# Reading the interface of a minibinder and a zinc ribbon protein

The starting design is a 67-residue minibinder that rests three helices against its target, a putative zinc ribbon domain-containing protein from Bacillota. Every structure and effect described here is computed rather than measured.

Target sequence: MEKLFCQSCGMPMNEEVLGTNSDGTKNTEYCIYCYKEGSFTSPNTTLEQMIEECVPFMKENGMEEAEARRILNDQLPKLKRWSK

Starting design: MTSKEKRELFLKMFKELKKKFENGEFKDDSEVYRAMYEIMDKLEEYGVNVDEMGIVFFHFIRKLLKQ

The two are predicted to dock like this:
């Protein structure tokens, strides 16, 4: 099965972690951690806020802040939720 | 839970996953990703907002698997 990627957080998905639409059907664009019952779990988060939340995790695993910001600014805007 | 506590819990759980990987406990890559999902589920049970952790976790898993 081809791998799907969550268009909000970027992680790979399988059938077990698909998000849910308001009618209870599975959503193939967003994972269950980002999208439940037709709504984002953090609906008011901006791309900038998402980046700021991620950077400390990457730094604590040994990545320099500039490198972490470069990766996140490269990858997150490619996802549907964060693209213009 | 504070942002620091959230990061410490996440890293503790990833360290446990990494130890299992190094001990050969996973049959294939899909079992590693399933273990990642189980950690996400557990963090959510603690009331931790996990939606921002997906890309971070995926990056760590990709490095672990050398993808």
């Amino acid at each position: 099965m081809e791998k799907l990627f969550c268009q909000s957080c970027g992680m790979p998905m399988n059938e077990e972690v698909l998000g849910t639409n308001s009618d209870g059907t599975k959503n193939t664009e967003y994972c269950i951690y980002c999208y439940k019952e037709g709504s984002f779990t953090s609906p008011n988060t901006t791309l900038e806020q998402m980046i700021e939340e991620c950077v400390p995790f990457m730094k604590e695993n040994g990545m320099e802040e500039a490198e972490a910001r470069r990766i996140l600014n490269d990858q997150l805007p490619k996802l549907k939720r964060w693209s213009k | 839970m504070t942002s620091k506590e959230k990061r410490e819990l996440f890293l503790k759980m990833f360290k446990e996953l990494k130890k299992k990987f190094e001990n050969g406990e996973f049959k294939d890559d899909s079992e590693v990703y399933r273990a990642m999902y189980e950690i996400m589920d557990k963090l959510e049970e603690y009331g931790v907002n996990v939606d921002e952790m997906g890309i971070v976790f995926f990056h760590f898993i990709r490095k672990l698997l050398k993808q």

Binder helix 1 lies against target Phe57 and Glu60, while helix 2 covers target Met11, Pro12 and Tyr33. Helix 3 runs along a largely nonpolar surface that includes target Cys9, Cys54, Met58 and Leu76. Throughout, target residues are identified as such, and all others belong to the binder.

## p.Asp41Ile/p.Phe60Thr

Q: Would p.Asp41Ile/p.Phe60Thr likely compromise the binder's hold on the target?

A: Yes, the predicted hold is far weaker. Asp41 normally hydrogen-bonds to target Tyr33, and Phe60 rests against target Met58 and Asn61. The variant cannot be placed reliably, so its contacts offer no explanation. The starting design stays.

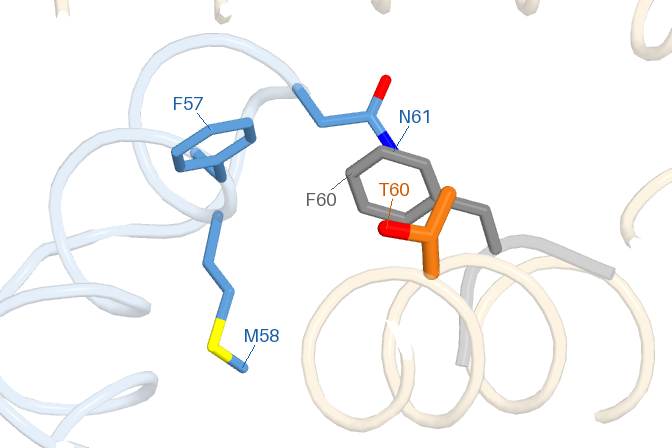
Close-up of p.Phe60Thr near target Phe57, Met58 and Asn61, with the old side chain gray, the new one orange and target residues blue. Here and below, any dashes link polar atoms that lie close in one sampled model; some don't hold up in repeat predictions, and the text doesn't count them.

## p.Gly54Ala/p.Phe58Tyr/p.His59Gln

Q: What is the binding consequence of p.Gly54Ala/p.Phe58Tyr/p.His59Gln?

A: Predicted binding is enhanced, making this the best design so far. Ala54 sets a methyl group against target Cys9, which glycine only grazed. Tyr58 keeps target Met11 and Pro12 while trading target Phe5 for Gly10, and Gln59 moves from target Met58 and Met63 to Ile71. Asp51 also gains a salt bridge with target Arg81. Closer packing and a steadier helix may contribute, though no mutation is tested alone. All three carry forward.

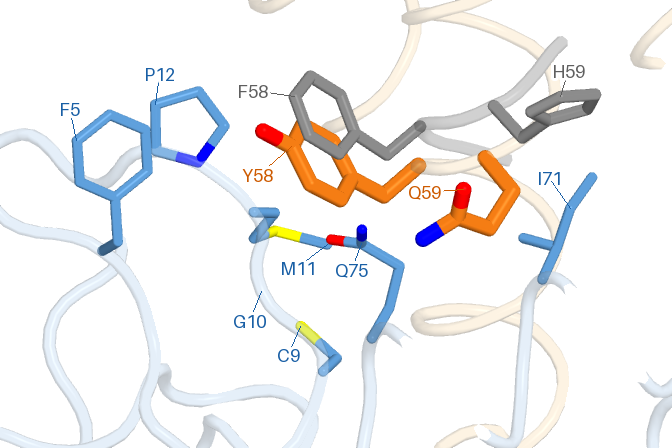
Close-up of p.Phe58Tyr/p.His59Gln with target Gly10, Met11, Pro12 and Ile71.

## p.Asp51Ala/p.Ile55Val/p.Phe60Leu

Q: How does p.Asp51Ala/p.Ile55Val/p.Phe60Leu look for binding?

A: Poor; modelled binding deteriorates, and the variant is dropped. Ala51 gives up the hydrogen bond to target Ser42 and the salt bridge with target Arg81. Val55 no longer reaches target Met50, and Leu60 loses target Met58. Three smaller side chains probably leave helix 3 fitting more loosely.

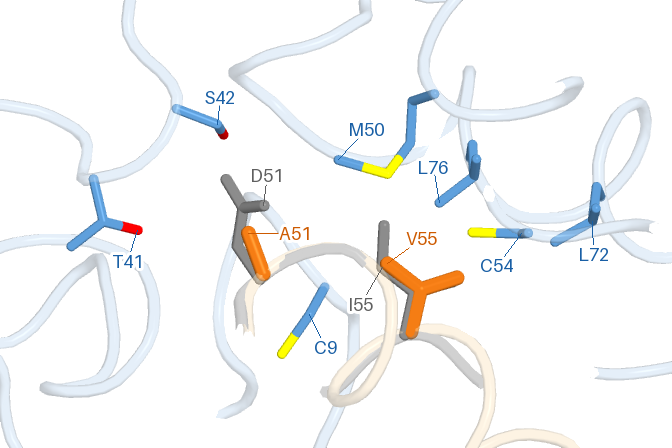
Close-up of p.Asp51Ala/p.Ile55Val with target Cys9, Ser42, Met50 and Leu76.

## p.Glu44Met/p.Val50Met

Q: Does p.Glu44Met/p.Val50Met hurt or help binding?

A: It is predicted to hurt and is not kept. Both methionines touch target Tyr33, as their predecessors do, but neutral Met44 cannot form the salt bridge with target Lys36. That loss may outweigh new hydrogen bonds from the Asp51 backbone to target Tyr33 and Thr41.

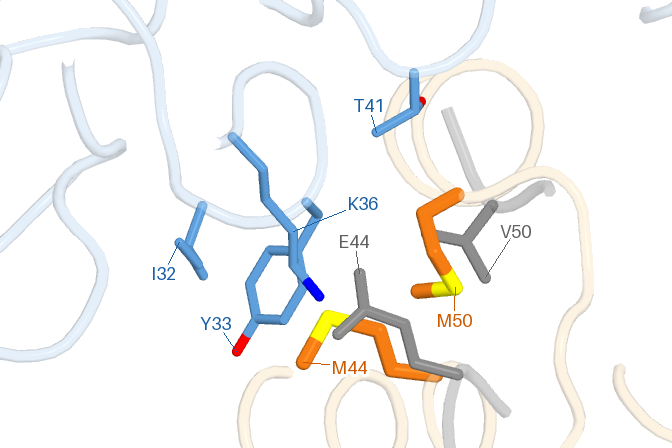
Close-up of p.Glu44Met/p.Val50Met with target Tyr33, Lys36 and Thr41.

## p.Ala54Arg/p.Arg62Val/p.Lys63Glu

Q: Is p.Ala54Arg/p.Arg62Val/p.Lys63Glu likely to loosen the binder's hold?

A: Yes, a large loss is predicted, and the variant is discarded. No dependable bound arrangement emerges, so the cause is uncertain. Arginine may be too bulky where Ala54 meets target Cys9, and valine's side chain cannot reproduce the hydrogen bond from Arg62 to target Gln75.

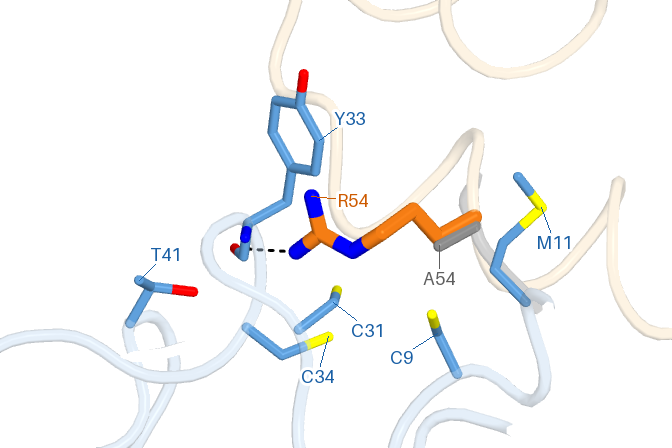
Close-up of p.Ala54Arg with target Cys9, Met11, Tyr33 and Cys34.

## p.Val50Pro/p.Glu52Pro

Q: What does p.Val50Pro/p.Glu52Pro mean for binding?

A: Computed binding is enhanced, and both prolines join the best design so far. Pro50 keeps target Tyr33 and adds target Thr41. Pro52 lies against target Met50 and Glu53, removing a negative charge that sat beside that glutamate. Relief of repulsion is a plausible reason, and proline's rigid ring often suits a helix's first turn, as here in helix 3. The two contributions cannot be separated.

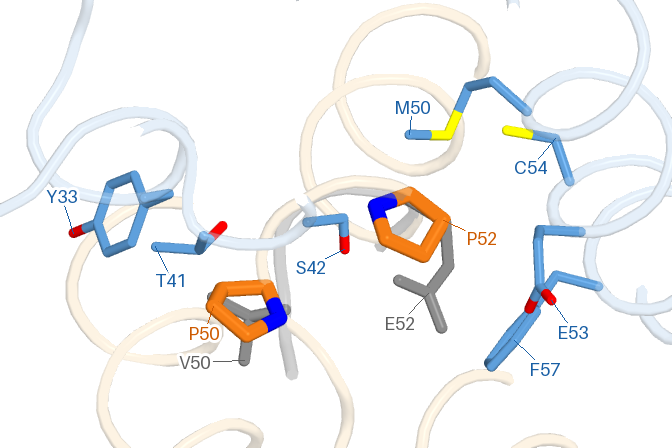
Close-up of p.Val50Pro/p.Glu52Pro with target Tyr33, Thr41, Met50 and Glu53.

## p.Arg34Glu/p.Asn49Lys/p.Asp51Ala

Q: What is the outlook for p.Arg34Glu/p.Asn49Lys/p.Asp51Ala?

A: Unremarkable, with predicted binding about the same. Glu34 replaces a salt bridge to target Glu16 with a like-charge pairing, but hydrogen-bonds to target Asn14. Lys49 exchanges a hydrogen bond to target Ser42 for a salt bridge with target Glu53. Ala51 loses target Arg81, yet touches target Cys34 and forms a backbone hydrogen bond with target Tyr33. Gains and losses may cancel, and nothing carries forward.

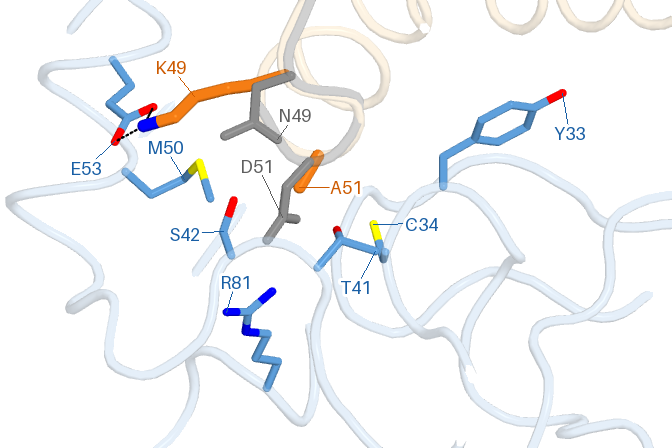
Close-up of p.Asn49Lys/p.Asp51Ala with target Tyr33, Ser42, Glu53 and Arg81.

## p.Phe14Met/p.Phe60Leu

Q: Is p.Phe14Met/p.Phe60Leu a help or a hindrance?

A: A predicted hindrance, so both phenylalanines stay. Met14 only brushes target Asn61, where the ring made firm contact. Leu60 keeps target Asn61 but loses target Met58 and Met63. Methionines pack well against aromatic faces, which may be why leucine is an incomplete substitute.

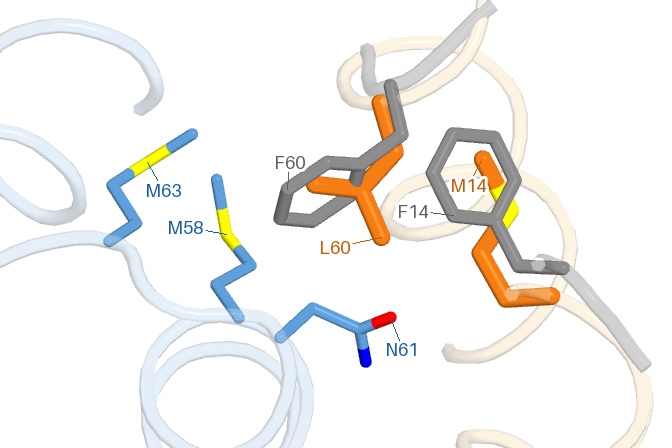
Close-up of p.Phe14Met/p.Phe60Leu with target Met58, Asn61 and Met63.

## p.Arg7Ala/p.Lys63Ile

Q: Would p.Arg7Ala/p.Lys63Ile likely compromise the hold?

A: Unlikely; the predicted hold stays about the same, and the variant is not adopted. Salt bridges from Arg7 to target Glu60 and from Lys63 to target Glu67 disappear. However, Ala7 still meets target Phe57 and Glu60, and Lys4 now pairs with that glutamate, possibly compensating.

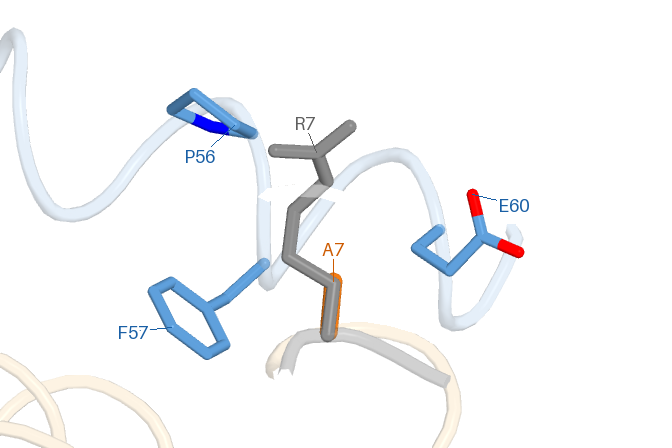
Close-up of p.Arg7Ala with target Pro56, Phe57 and Glu60.

## p.Tyr33Met/p.Asp51Ser/p.Phe60Trp

Q: What is the binding consequence of p.Tyr33Met/p.Asp51Ser/p.Phe60Trp?

A: Predicted binding is greatly reduced, and the variant is set aside. Binder Met33 preserves the contact with target Pro12. Ser51 hydrogen-bonds to target Thr41 and the target Tyr33 backbone but loses target Arg81. Trp60 finds no lasting contact, suggesting that its larger ring does not fit where phenylalanine does.

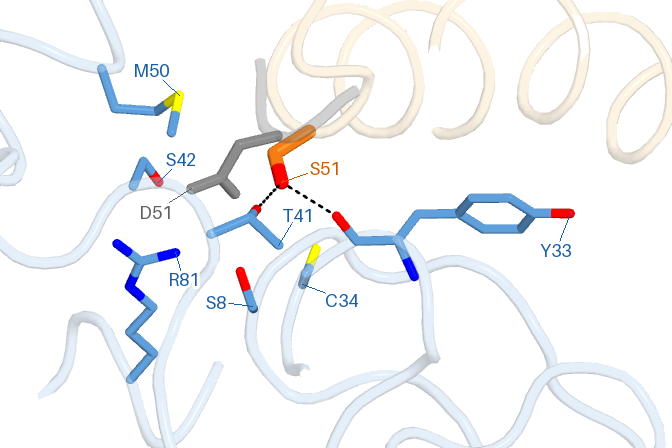
Close-up of p.Asp51Ser with target Tyr33, Thr41, Ser42 and Arg81.

## p.Glu8Ala/p.Asp41Gly/p.Phe60Ser

Q: How does p.Glu8Ala/p.Asp41Gly/p.Phe60Ser look for binding?

A: Very poor; modelled binding deteriorates sharply, and nothing is kept. Ala8 removes a like charge near target Glu60, and Gly41 hydrogen-bonds to target Tyr33 through its backbone. Small, polar Ser60 loses target Met58 and Met63 and scarcely reaches target Asn61. Lost packing, perhaps with glycine loosening helix 2, probably outweighs any charge relief.

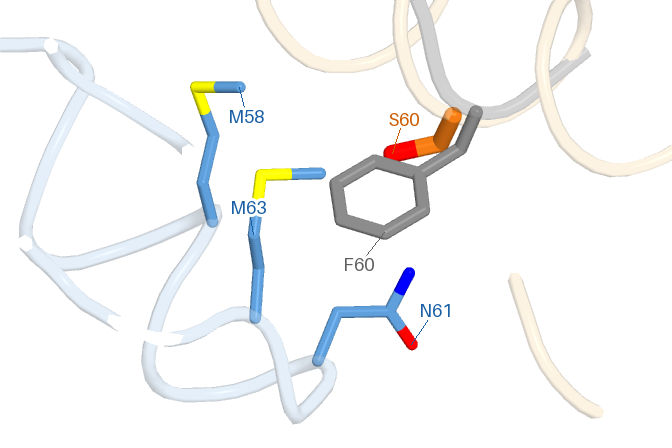
Close-up of p.Phe60Ser with target Met58, Asn61 and Met63.

## p.Arg7Gly/p.Phe10Tyr/p.Lys63Thr

Q: Does p.Arg7Gly/p.Phe10Tyr/p.Lys63Thr hurt or help?

A: It is predicted to hurt badly and is dropped. Gly7 loses target Pro56 and Glu60, Tyr10 keeps target Phe57 but loses target Asn61, and Thr63 loses target Glu67. Since p.Arg7Ala/p.Lys63Ile removes the same salt bridges with little effect, glycine's flexibility or tyrosine's added hydroxyl seems a likelier cause.

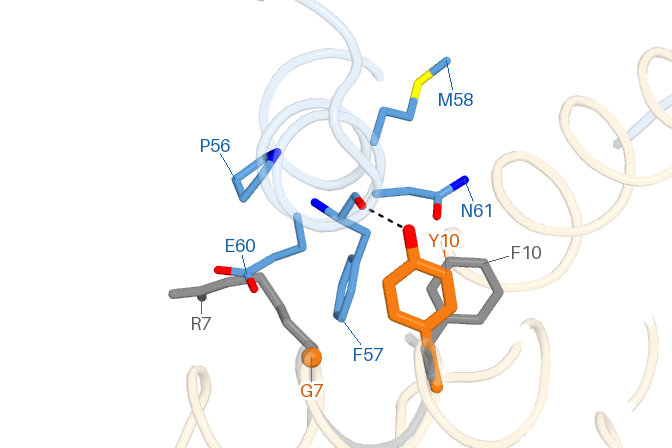
Close-up of p.Arg7Gly/p.Phe10Tyr with target Pro56, Phe57, Glu60 and Asn61.

## p.Phe10Tyr/p.Ala54Phe/p.Tyr58Ser

Q: Is p.Phe10Tyr/p.Ala54Phe/p.Tyr58Ser likely to weaken the hold?

A: Yes, the computed hold is much weaker, and the variant is discarded. Ser58 loses target Pro12, and its hydrogen bond shifts from the backbone of target Gly10 to that of target Cys9. Phe54 adds target Met11 and Tyr33, but may crowd those loops. Tyr10 again loses target Asn61, and Arg7 parts from target Glu60.

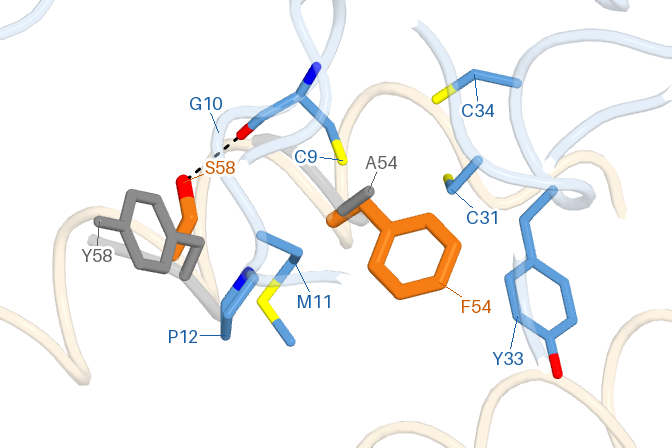
Close-up of p.Ala54Phe/p.Tyr58Ser with target Cys9, Gly10, Met11, Pro12 and Tyr33.

## p.Asp51Ala/p.Phe60Leu

Q: What does p.Asp51Ala/p.Phe60Leu mean for binding?

A: Predicted binding is reduced, so neither mutation stays. Ala51 loses its polar links to target Ser42 and Arg81, while Leu60 loses target Met58 and Met63. Leucine is the stronger suspect, because every variant carrying it falls behind, whereas Ala51 is tolerated in another combination.

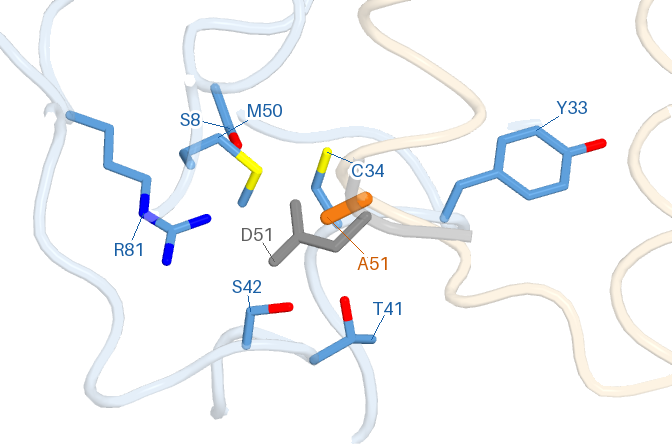
Close-up of p.Asp51Ala with target Ser42, Met50 and Arg81.

## p.Arg7Pro/p.Asp51Phe/p.Phe60His

Q: What is the outlook for p.Arg7Pro/p.Asp51Phe/p.Phe60His?

A: Very poor; predicted binding falls steeply, and the variant is not kept. Pro7 loses the salt bridge with target Glu60 and may distort helix 1. Phe51 reaches target Ser8, Cys9 and Trp82 but forfeits the charge pairing with target Arg81. His60 retains only target Asn61, perhaps being too polar for the neighbouring methionines.

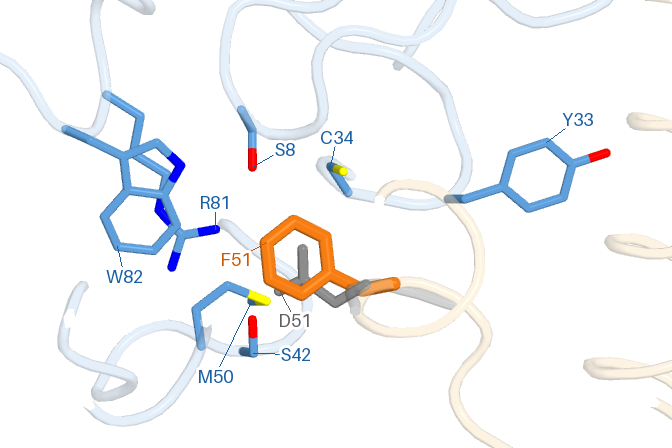
Close-up of p.Asp51Phe with target Ser8, Cys34, Arg81 and Trp82.

## p.Asp51Ala/p.Pro52Leu

Q: Does p.Asp51Ala/p.Pro52Leu hurt or help binding?

A: Neither; predicted binding is about the same, and the best design so far stands. Ala51 trades target Ser42, Met50 and Arg81 for target Cys34 and a backbone hydrogen bond with target Tyr33. Leu52 leaves target Met50 and reaches target Cys54 and Phe57. This new packing may offset the losses, which include hydrogen bonds from Tyr37 and Tyr58 to the target backbone.

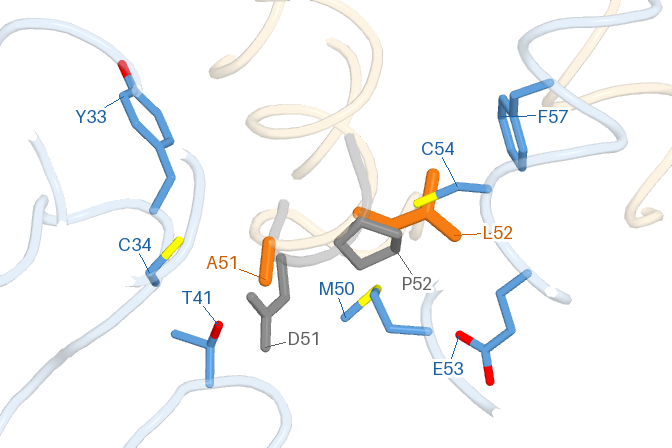
Close-up of p.Asp51Ala/p.Pro52Leu with target Tyr33, Cys34, Cys54 and Phe57.

## The final design

The overall best carries p.Val50Pro/p.Glu52Pro/p.Gly54Ala/p.Phe58Tyr/p.His59Gln, all in helix 3. It is predicted to bind far better than the starting design, with a confidently modelled interface.

Final sequence: MTSKEKRELFLKMFKELKKKFENGEFKDDSEVYRAMYEIMDKLEEYGVNPDPMAIVFYQFIRKLLKQ

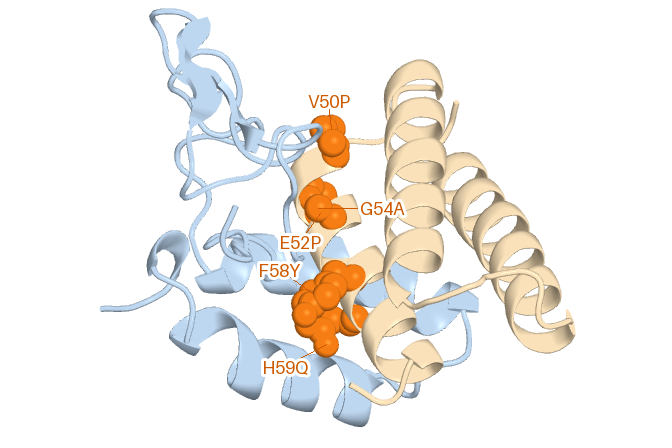
The final complex, with the target pale blue, the binder pale orange and side chains that differ from the start as orange spheres.

## What this target wants from a binder

The predictions favor a closely fitting helix 3, though mutations always come in groups and individual roles remain inferences. The most consistent preference is phenylalanine at position 60, against target Met58, Asn61 and Met63. They also favor a small Ala54 beside target Cys9, nonpolar Ile55 and Val56 around target Cys54, Tyr58 across target Gly10 to Pro12, and Gln59 against target Ile71. Proline suits position 50, and an uncharged residue suits position 52, next to target Glu53.

Around this centre, the predictions favor keeping Phe10 on target Phe57, Asp41 bonded to target Tyr33, and Glu44 paired with target Lys36. The salt bridges from positions 7, 34, 51 and 63 appear replaceable when other contacts compensate. The changes to avoid are those that accompany predicted losses: replacing Phe60, adding bulk at position 54, removing the ring at position 58, putting tyrosine at position 10, and placing glycine at positions 7 or 41 or proline at position 7.